# Design review of a minibinder against mycobacterial ribosomal RNA small subunit methyltransferase G

The target is ribosomal RNA small subunit methyltransferase G from Mycobacterium.

Target sequence: MTQPLDDAASAIFGPRLELAQCYADWLGTAGVERGLLGPREVDRLWERHVLNSAVIGELLDHGERVVDIGSGAGLPALPLAIARHDLQVVLLEPMLRRVEFLQEVVTDLGLAVEVVRGRAEERSVRERLGGSDAAVSRAVAALDKLAKWSMPLLKREGRMLAIKRGASSR

Starting binder sequence: MKKEKLLKLMQLIKNELIIIIVKRLGDGKNPDKPGKDNPVPVEVILVSNKVLLSKKVKSIDYEEVEKEAEEKIEELEEEEKK

In silico complex, binder last:
Amino acid sequence: MTQPLDDAASAIFGPRLELAQCYADWLGTAGVERGLLGPREVDRLWERHVLNSAVIGELLDHGERVVDIGSGAGLPALPLAIARHDLQVVLLEPMLRRVEFLQEVVTDLGLAVEVVRGRAEERSVRERLGGSDAAVSRAVAALDKLAKWSMPLLKREGRMLAIKRGASSR
Amino acid sequence: MKKEKLLKLMQLIKNELIIIIVKRLGDGKNPDKPGKDNPVPVEVILVSNKVLLSKKVKSIDYEEVEKEAEEKIEELEEEEKK
Repeated sequence: MTQPLDDAASAIFGPRLELAQCYADWLGTAGVERGLLGPREVDRLWERHVLNSAVIGELLDHGERVVDIGSGAGLPALPLAIARHDLQVVLLEPMLRRVEFLQEVVTDLGLAVEVVRGRAEERSVRERLGGSDAAVSRAVAALDKLAKWSMPLLKREGRMLAIKRGASSR
Repeated sequence: MKKEKLLKLMQLIKNELIIIIVKRLGDGKNPDKPGKDNPVPVEVILVSNKVLLSKKVKSIDYEEVEKEAEEKIEELEEEEKK
């Protein structure tokens, strides 16, 4: 990592930086091997995935319940949970193989993170996860779709946080 | 919300990102089926390295919000080249 990225990682993770490195190692090895991350992303794990994910913790209050919708490889919520142990983080993911990866990571890192297999549209998911303070996602879908998934899971005054990149950004 | 620390961190990471925050303000007509026919009242906040925008609406055009976000990213990229 460059010096500014080292400074950001230290500011975000503090004493938990070693755990964040363990997660980055999971992404770069098993994450790639299982098709959750492209091989070319291995050289960019920190600036494109880990730091961009964890930085949203600055938008969350102490102790909030946070649901990651379509968590995939655990982005953005696993870096977030590593940075913010006070948060009650839930990873919502419909794909069994991705749920298995997430559970292995959560167990190996000793994280108090819940992994739920399901889709946001399911009544059982809405009953289990309704009233959440925040719903987070890396914007892999159009914003209106993300809002349809998120709003039924949120309490009043709860927030959806979508991490977006411009279409022309490379 | 501690926007000063967030902005400093985003500058250190040097990414052209926008975080779109949609705060739920109410239930709308049918909270179980939100969409353009059953809009949920919201506040939208866009956060980037240099911009914070806020808009409260009963009905939101998410496509327009995404286009505004993309235009802001392009403007920031053009300014950095100069």

All structures and binding effects described here are computed predictions, and nothing has been measured.

1. The first mutant makes Val47Ile in the starting binder, which serves as the template. Val47, on the second strand, has no lasting contact with the target. Predicted binding is essentially unchanged. Isoleucine reaches target Leu59, but that added hydrophobic contact seems to be worth little, and the mutation is not kept.

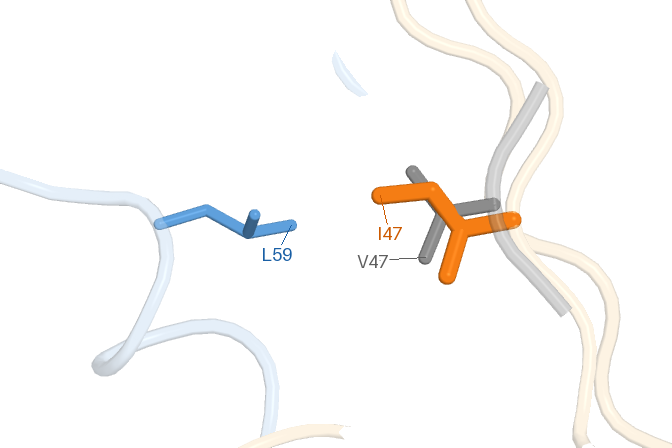
Val47Ile beside target Leu59, with the old side chain in gray, the new one in orange and the target residue in blue. Dashes in these pictures mark polar contacts in a single prediction; a bond that most other predictions lack is treated as absent in the text.

2. Glu74Leu replaces a glutamate on the binder's second helix that only grazes target Ser168. The mutant is predicted to bind about as tightly as the template, which stays. Leucine finds no steady partner, so its hydrophobic surface probably goes unused.

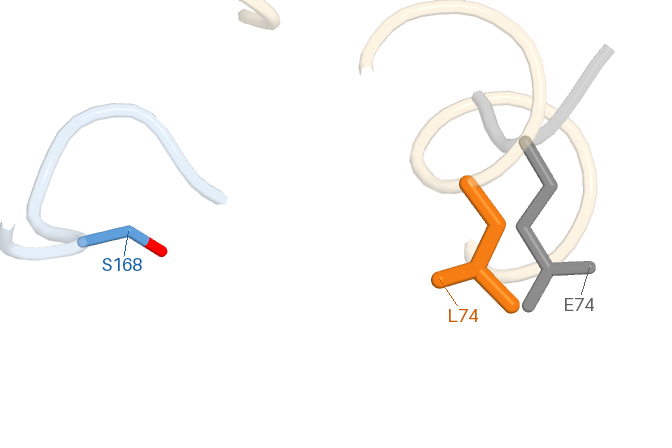
Glu74Leu near target Ser168.

3. Ile19Val and Gly35Tyr come together. Ile19, on the binder's first strand, rests against target Ile56 and Leu59, while Gly35, in a loop, brushes target Lys148. The pair makes no appreciable difference to predicted binding and is left behind. Valine trades target Ile56 for Leu161, and tyrosine spreads over target Ala147, Lys148, Met151 and Pro152. Binder Leu17 and Pro34 lose touch with target Ile163 and Lys148, respectively, so gains and losses may cancel.

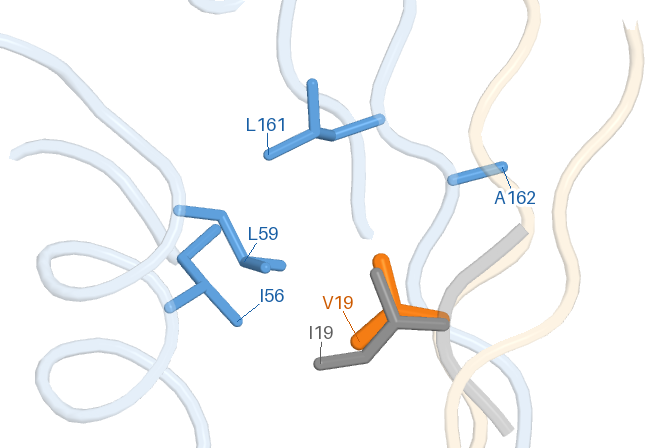
Ile19Val among target Ile56, Leu59, Leu161 and Ala162.

4. Leu17Phe alters a first-strand residue that lies against target Asn52 and Ile163. This mutant is predicted to bind more tightly and becomes the template. Phenylalanine contacts target Asn52, Val55 and Arg165, and binder Ile73 now meets target Lys164. The broad ring plausibly fills the space between the target's helix and strand better than leucine does.

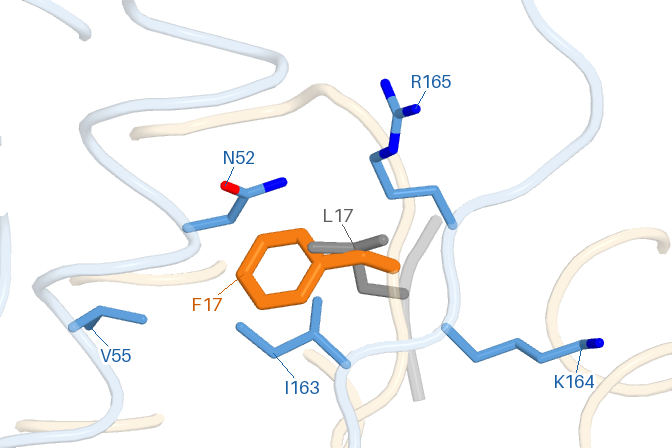
Leu17Phe with target Asn52, Val55, Ile163, Lys164 and Arg165.

5. Glu16Asp and Val40Leu both fall in binder loops. Glu16 shares a backbone hydrogen bond with target Gly166, and Val40 touches target Met151. Tighter binding is predicted, and both mutations enter the template. The new residues keep the same partners, so the contacts do not explain the gain, and neither mutation can be credited alone.

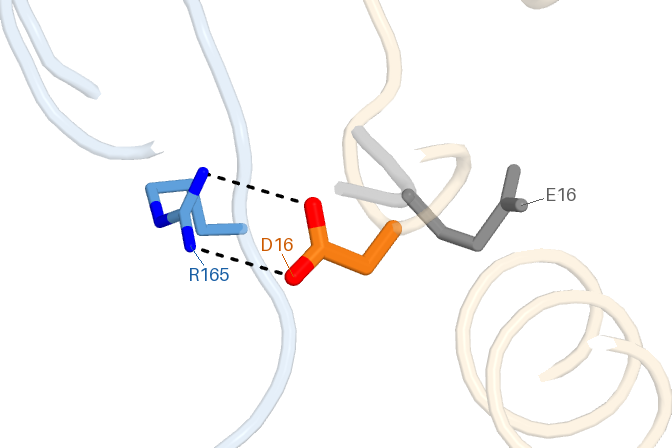
Glu16Asp next to target Arg165.

6. This mutant combines Met10Leu, Val22Leu, Arg24Lys and Glu68Val. Met10, on the binder's first helix, touches target Val55, while Glu68 on the second has no steady partner. On the first strand, Val22 sits against target Met151 and Met160, and Arg24 touches target Met151 and hydrogen bonds to the backbone there and at Leu154. The combination is predicted to bind more tightly and is carried forward whole. Lys24 keeps those bonds and also lies against target Leu154, while the other mutated positions gain no partners. Binder Phe17 exchanges target Val55 for Ile163. A closer fit around target Met151 may help, but the individual contributions cannot be separated.

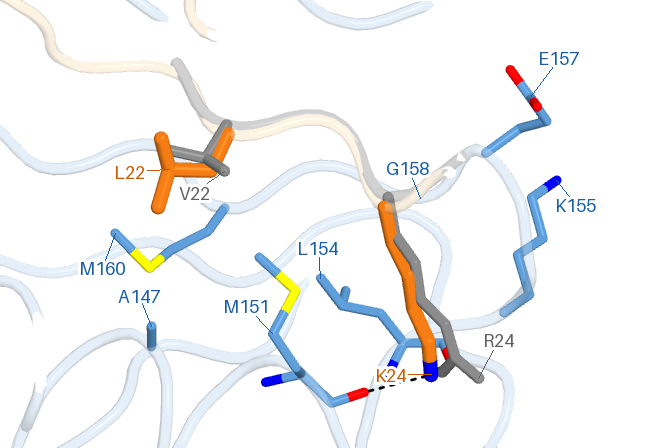
Arg24Lys and Val22Leu with nearby target residues, including Met151, Leu154 and Met160.

7. Lys14Gln is paired with Leu22Met. Lys14, in a binder loop, skims target Leu5 and Glu47, and Leu22 contacts target Met151 and Met160. The prediction is weaker binding, so the template stands. Glutamine remains peripheral, while methionine keeps leucine's partners and extends to target Leu143. Elsewhere, binder Ile73 parts from target Arg165. Ordering a flexible methionine might cost more than its reach returns, although the charge removed at position 14 could also matter.

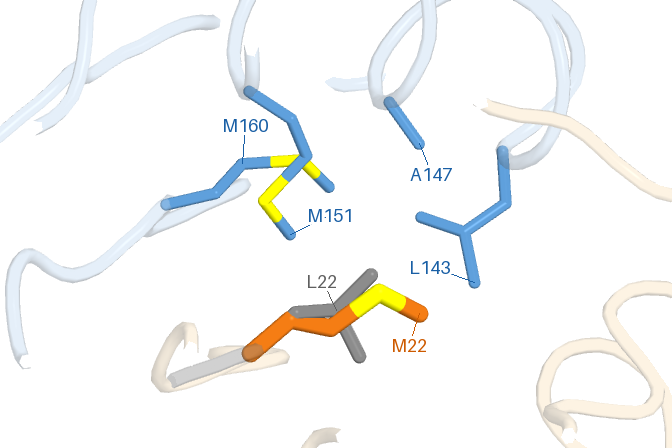
Leu22Met among target Leu143, Ala147, Met151 and Met160.

8. Ile21Val, Pro34Lys, Lys36Tyr and Tyr62Trp are made together. Binder Ile21, on the first strand, touches target Leu59, Arg159 and Leu161. In the following loop, Pro34 lies on target Lys148, Met151 and Pro152, and binder Lys36 on target Asp144. Tyr62, on the binder's second helix, covers target Leu143, Asp144 and Ala147. The mutant is predicted to bind more weakly and is dropped. Tryptophan keeps tyrosine's partners, but valine retains only target Arg159 and both new loop residues disengage. Lost packing is a likely cause, though no single mutation can be blamed.

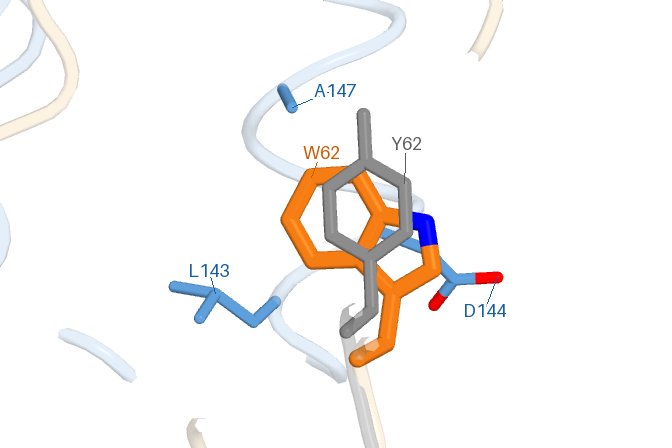
Tyr62Trp against target Leu143, Asp144 and Ala147.

9. Tyr62Arg and Glu66Met change neighbouring turns of the second helix. Tyr62 covers target Leu143, Asp144 and Ala147, and binder Glu66 both touches target Leu143 and hydrogen bonds to its backbone. Predicted binding is far weaker, and neither mutation is kept. Arginine contacts only target Ala142, while methionine stays on Leu143 without the hydrogen bond. A charged group probably suits this largely nonpolar patch poorly, and the missing bond may add to the cost.

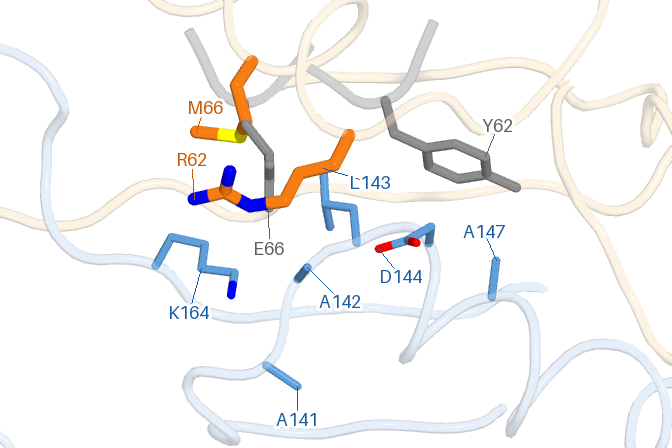
Tyr62Arg and Glu66Met with target residues including Ala142, Leu143, Asp144 and Ala147.

10. Here the mutations are Leu12Val, Leu22Phe, Lys23Arg and Leu25Arg. Binder Leu12, in a loop, touches target Pro4, Asp7 and Ala8. On the binder's first strand, Leu22 meets target Met151 and Met160, and Lys23 lies along target Arg159 and forms a salt bridge with Glu157. Binder Leu25 just reaches target Arg156 and Glu157. The mutant is predicted to bind much more weakly than the template, which is retained. Val12 loses target Asp7, Arg23 loses the salt bridge, and Arg25 only grazes target Glu157. Binder Asp27 also loses its salt bridge to target Arg156. Phe22 keeps leucine's partners. Added positive charge near the target's arginines and crowding by the ring are both possible reasons.

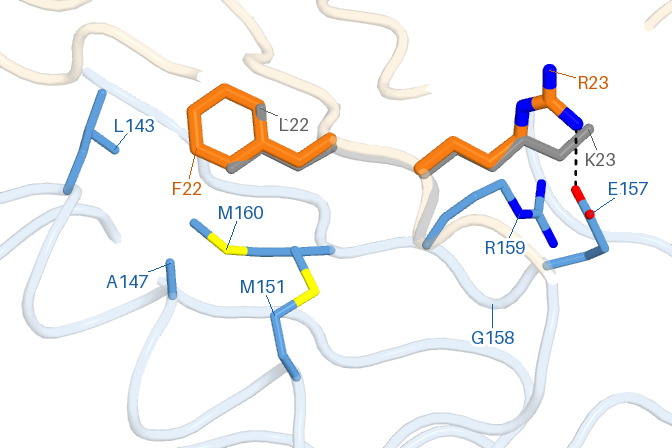
Leu22Phe and Lys23Arg with target residues including Met151, Glu157, Arg159 and Met160.

11. Tyr62Leu alone replaces the ring that lies over target Leu143, Asp144 and Ala147. Binding is predicted to weaken, so tyrosine stays. Leucine holds on to Leu143 and Asp144 but no longer reaches Ala147. This suggests that hydrophobic character is not sufficient here, and that tyrosine's length or flat shape matters.

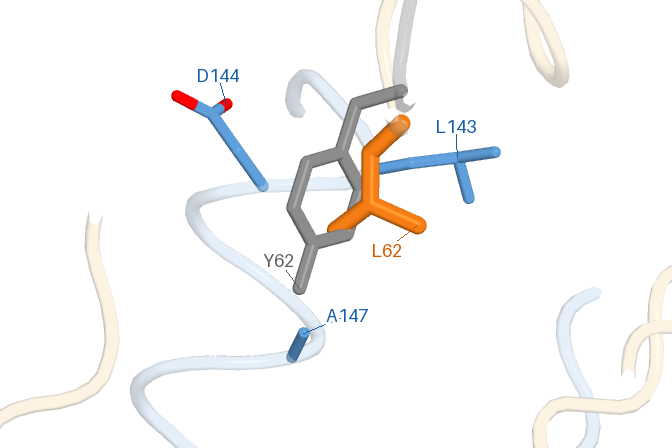
Tyr62Leu beside target Leu143, Asp144 and Ala147.

12. Lys14Arg and Glu77Gln sit at the margins of the interface. Binder Lys14 lightly touches target Leu5 and Glu47, and Glu77, late in the binder's second helix, brushes target Gly166. Predicted binding stays level with the template, and neither is adopted. Arginine barely reaches target Glu47, while glutamine hydrogen bonds to target Ser168. Such a peripheral bond may do little more than replace one with water.

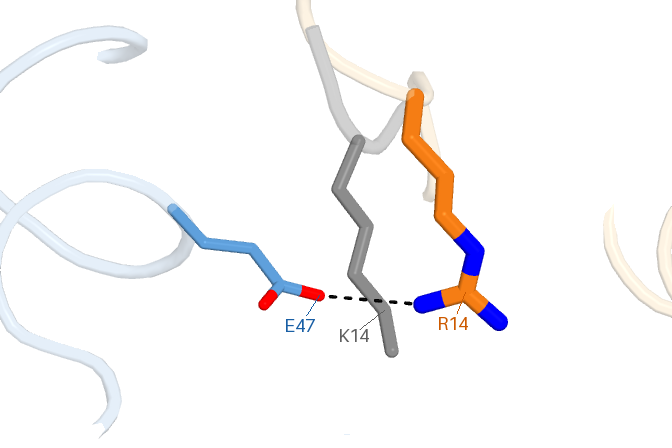
Lys14Arg near target Glu47.

13. Gly28Ser adds a small side chain in the loop after the first strand, where glycine has no persistent target contact. The mutant is predicted to bind more tightly and takes over as the template. Serine has no steady partner either, but contacts around it change. Binder Pro31 meets target Pro152, binder Pro34 trades target Met151 for Asp144, and binder Asp32 loses its backbone hydrogen bond to target Arg126. The effect is probably indirect, with serine limiting the loop shapes that glycine allows.

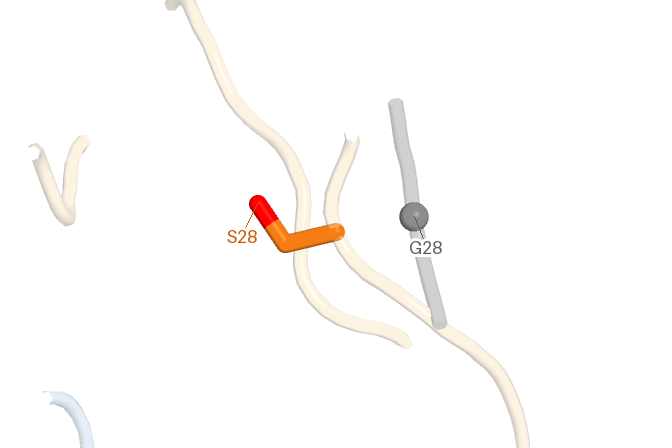
Gly28Ser, with no target residue close enough to be drawn.

14. Ile18Val accompanies Asp32Tyr. On the binder, strand residue Ile18 pairs through its backbone with target Lys164, and loop residue Asp32 now forms a salt bridge with target Arg126. Weaker binding is predicted, and both are set aside. Valine preserves the backbone bond, while tyrosine leans on target Arg126 and Pro152, and binder Pro34 leaves target Asp144. The ring may not make up for the lost charge pair, though valine could contribute too.

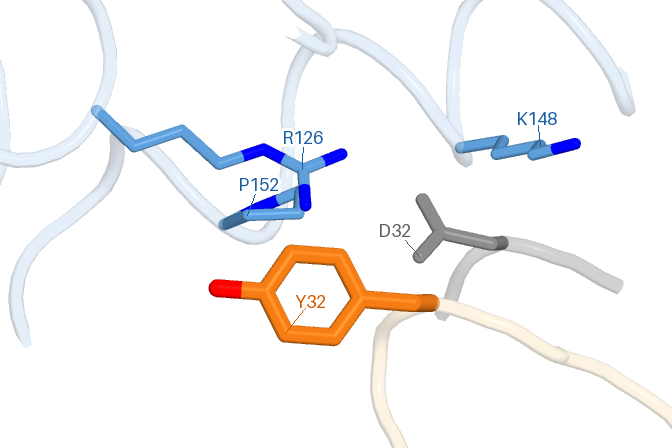
Asp32Tyr with target Arg126, Lys148 and Pro152.

15. Leu22Thr changes the strand residue that nestles against target Met151 and Met160 and pairs with the Met160 backbone. This mutant is predicted to bind far more weakly, so leucine is retained. The binder shifts on the target, and threonine contacts target Glu157 and Arg159 instead, without the Met160 bond. Binder Asn15 and Phe17 take up backbone bonds to target Gly166 and Lys164, respectively, which suggests that the strand has slipped in register. A small polar side chain apparently cannot anchor it against the methionines.

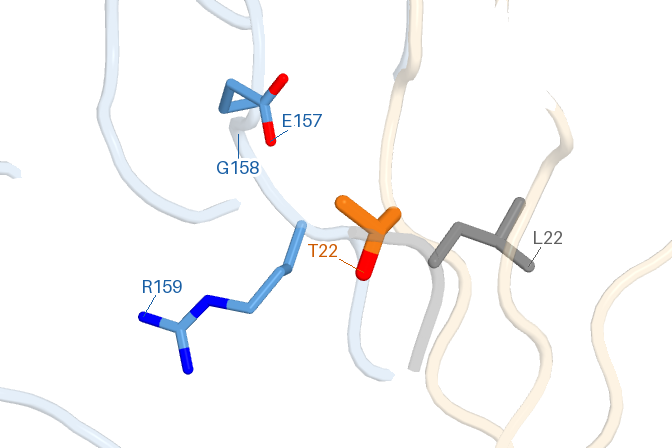
Leu22Thr with target Glu157, Gly158 and Arg159, the old binder laid onto the new pose.

16. Tyr62Pro places proline at the helix position facing target Leu143, Asp144 and Ala147. Much weaker binding is predicted, and the template is unchanged. Proline touches only Asp144. Farther off, binder Lys14 and Asp16 lose their respective salt bridges to target Glu47 and Arg165. Besides removing the aromatic surface, proline lacks a backbone amide hydrogen and may disturb the helix.

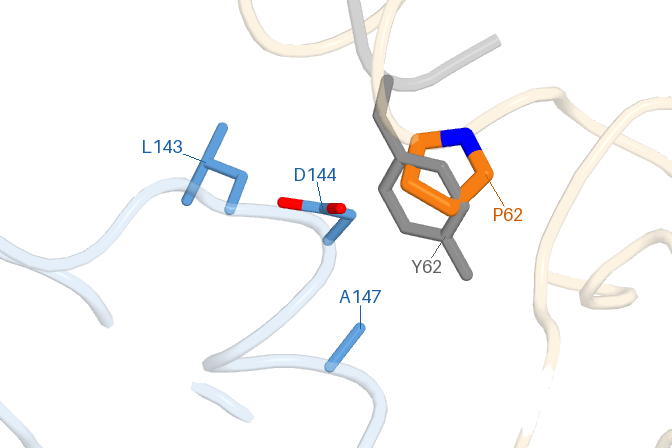
Tyr62Pro beside target Leu143, Asp144 and Ala147.

The best design overall is mutant 13, which is predicted to bind far more tightly than the starting binder and has a confidently modelled interface. It carries Met10Leu, Glu16Asp, Leu17Phe, Val22Leu, Arg24Lys, Gly28Ser, Val40Leu and Glu68Val.

Final binder sequence: MKKEKLLKLLQLIKNDFIIIILKKLGDSKNPDKPGKDNPLPVEVILVSNKVLLSKKVKSIDYEEVEKVAEEKIEELEEEEKK

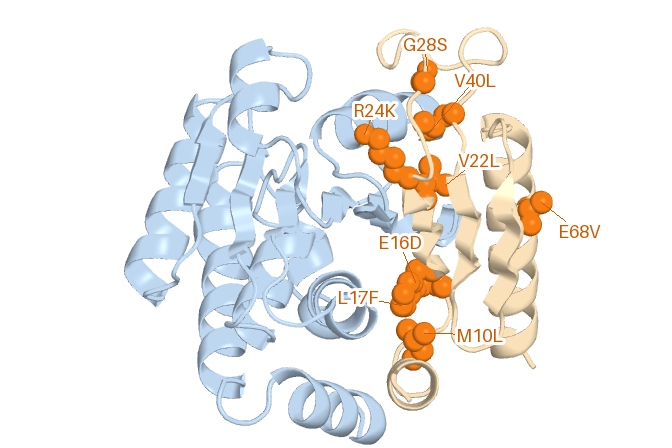
The whole final complex, with the target in pale blue, the binder in pale orange and side chains that differ from the start as orange spheres.

The predictions favor a binder whose strand at positions 17 to 24 pairs with the target backbone from Glu157 to Lys164, supported by hydrophobic side chains. Phenylalanine is preferred to leucine at binder position 17, and isoleucines at 19 and 21 cover target Leu59. Binder position 22 appears to need a moderately sized hydrophobic residue, such as leucine, against target Met151 and Met160. Threonine there is strongly disfavored, while methionine and phenylalanine are suspect only from combined mutations.

Beside the strand, the predictions favor tyrosine at binder position 62, over target Leu143, Asp144 and Ala147, and argue against leucine and especially proline. Leucines on the binder's first helix cover target Val55 and Leu59, and serine is preferred to glycine at binder position 28 despite making no steady contact.

The favored model also holds salt bridges from binder Asp16, Lys23 and Asp32 to target Arg165, Glu157 and Arg126, respectively, and hydrogen bonds from binder Lys24 and Glu66 to the target backbone. These and the loop packing of binder Pro34 look worth preserving, although none is tested in isolation. Simply adding contacts at the margins, as at binder positions 47 and 77, brings no predicted gain.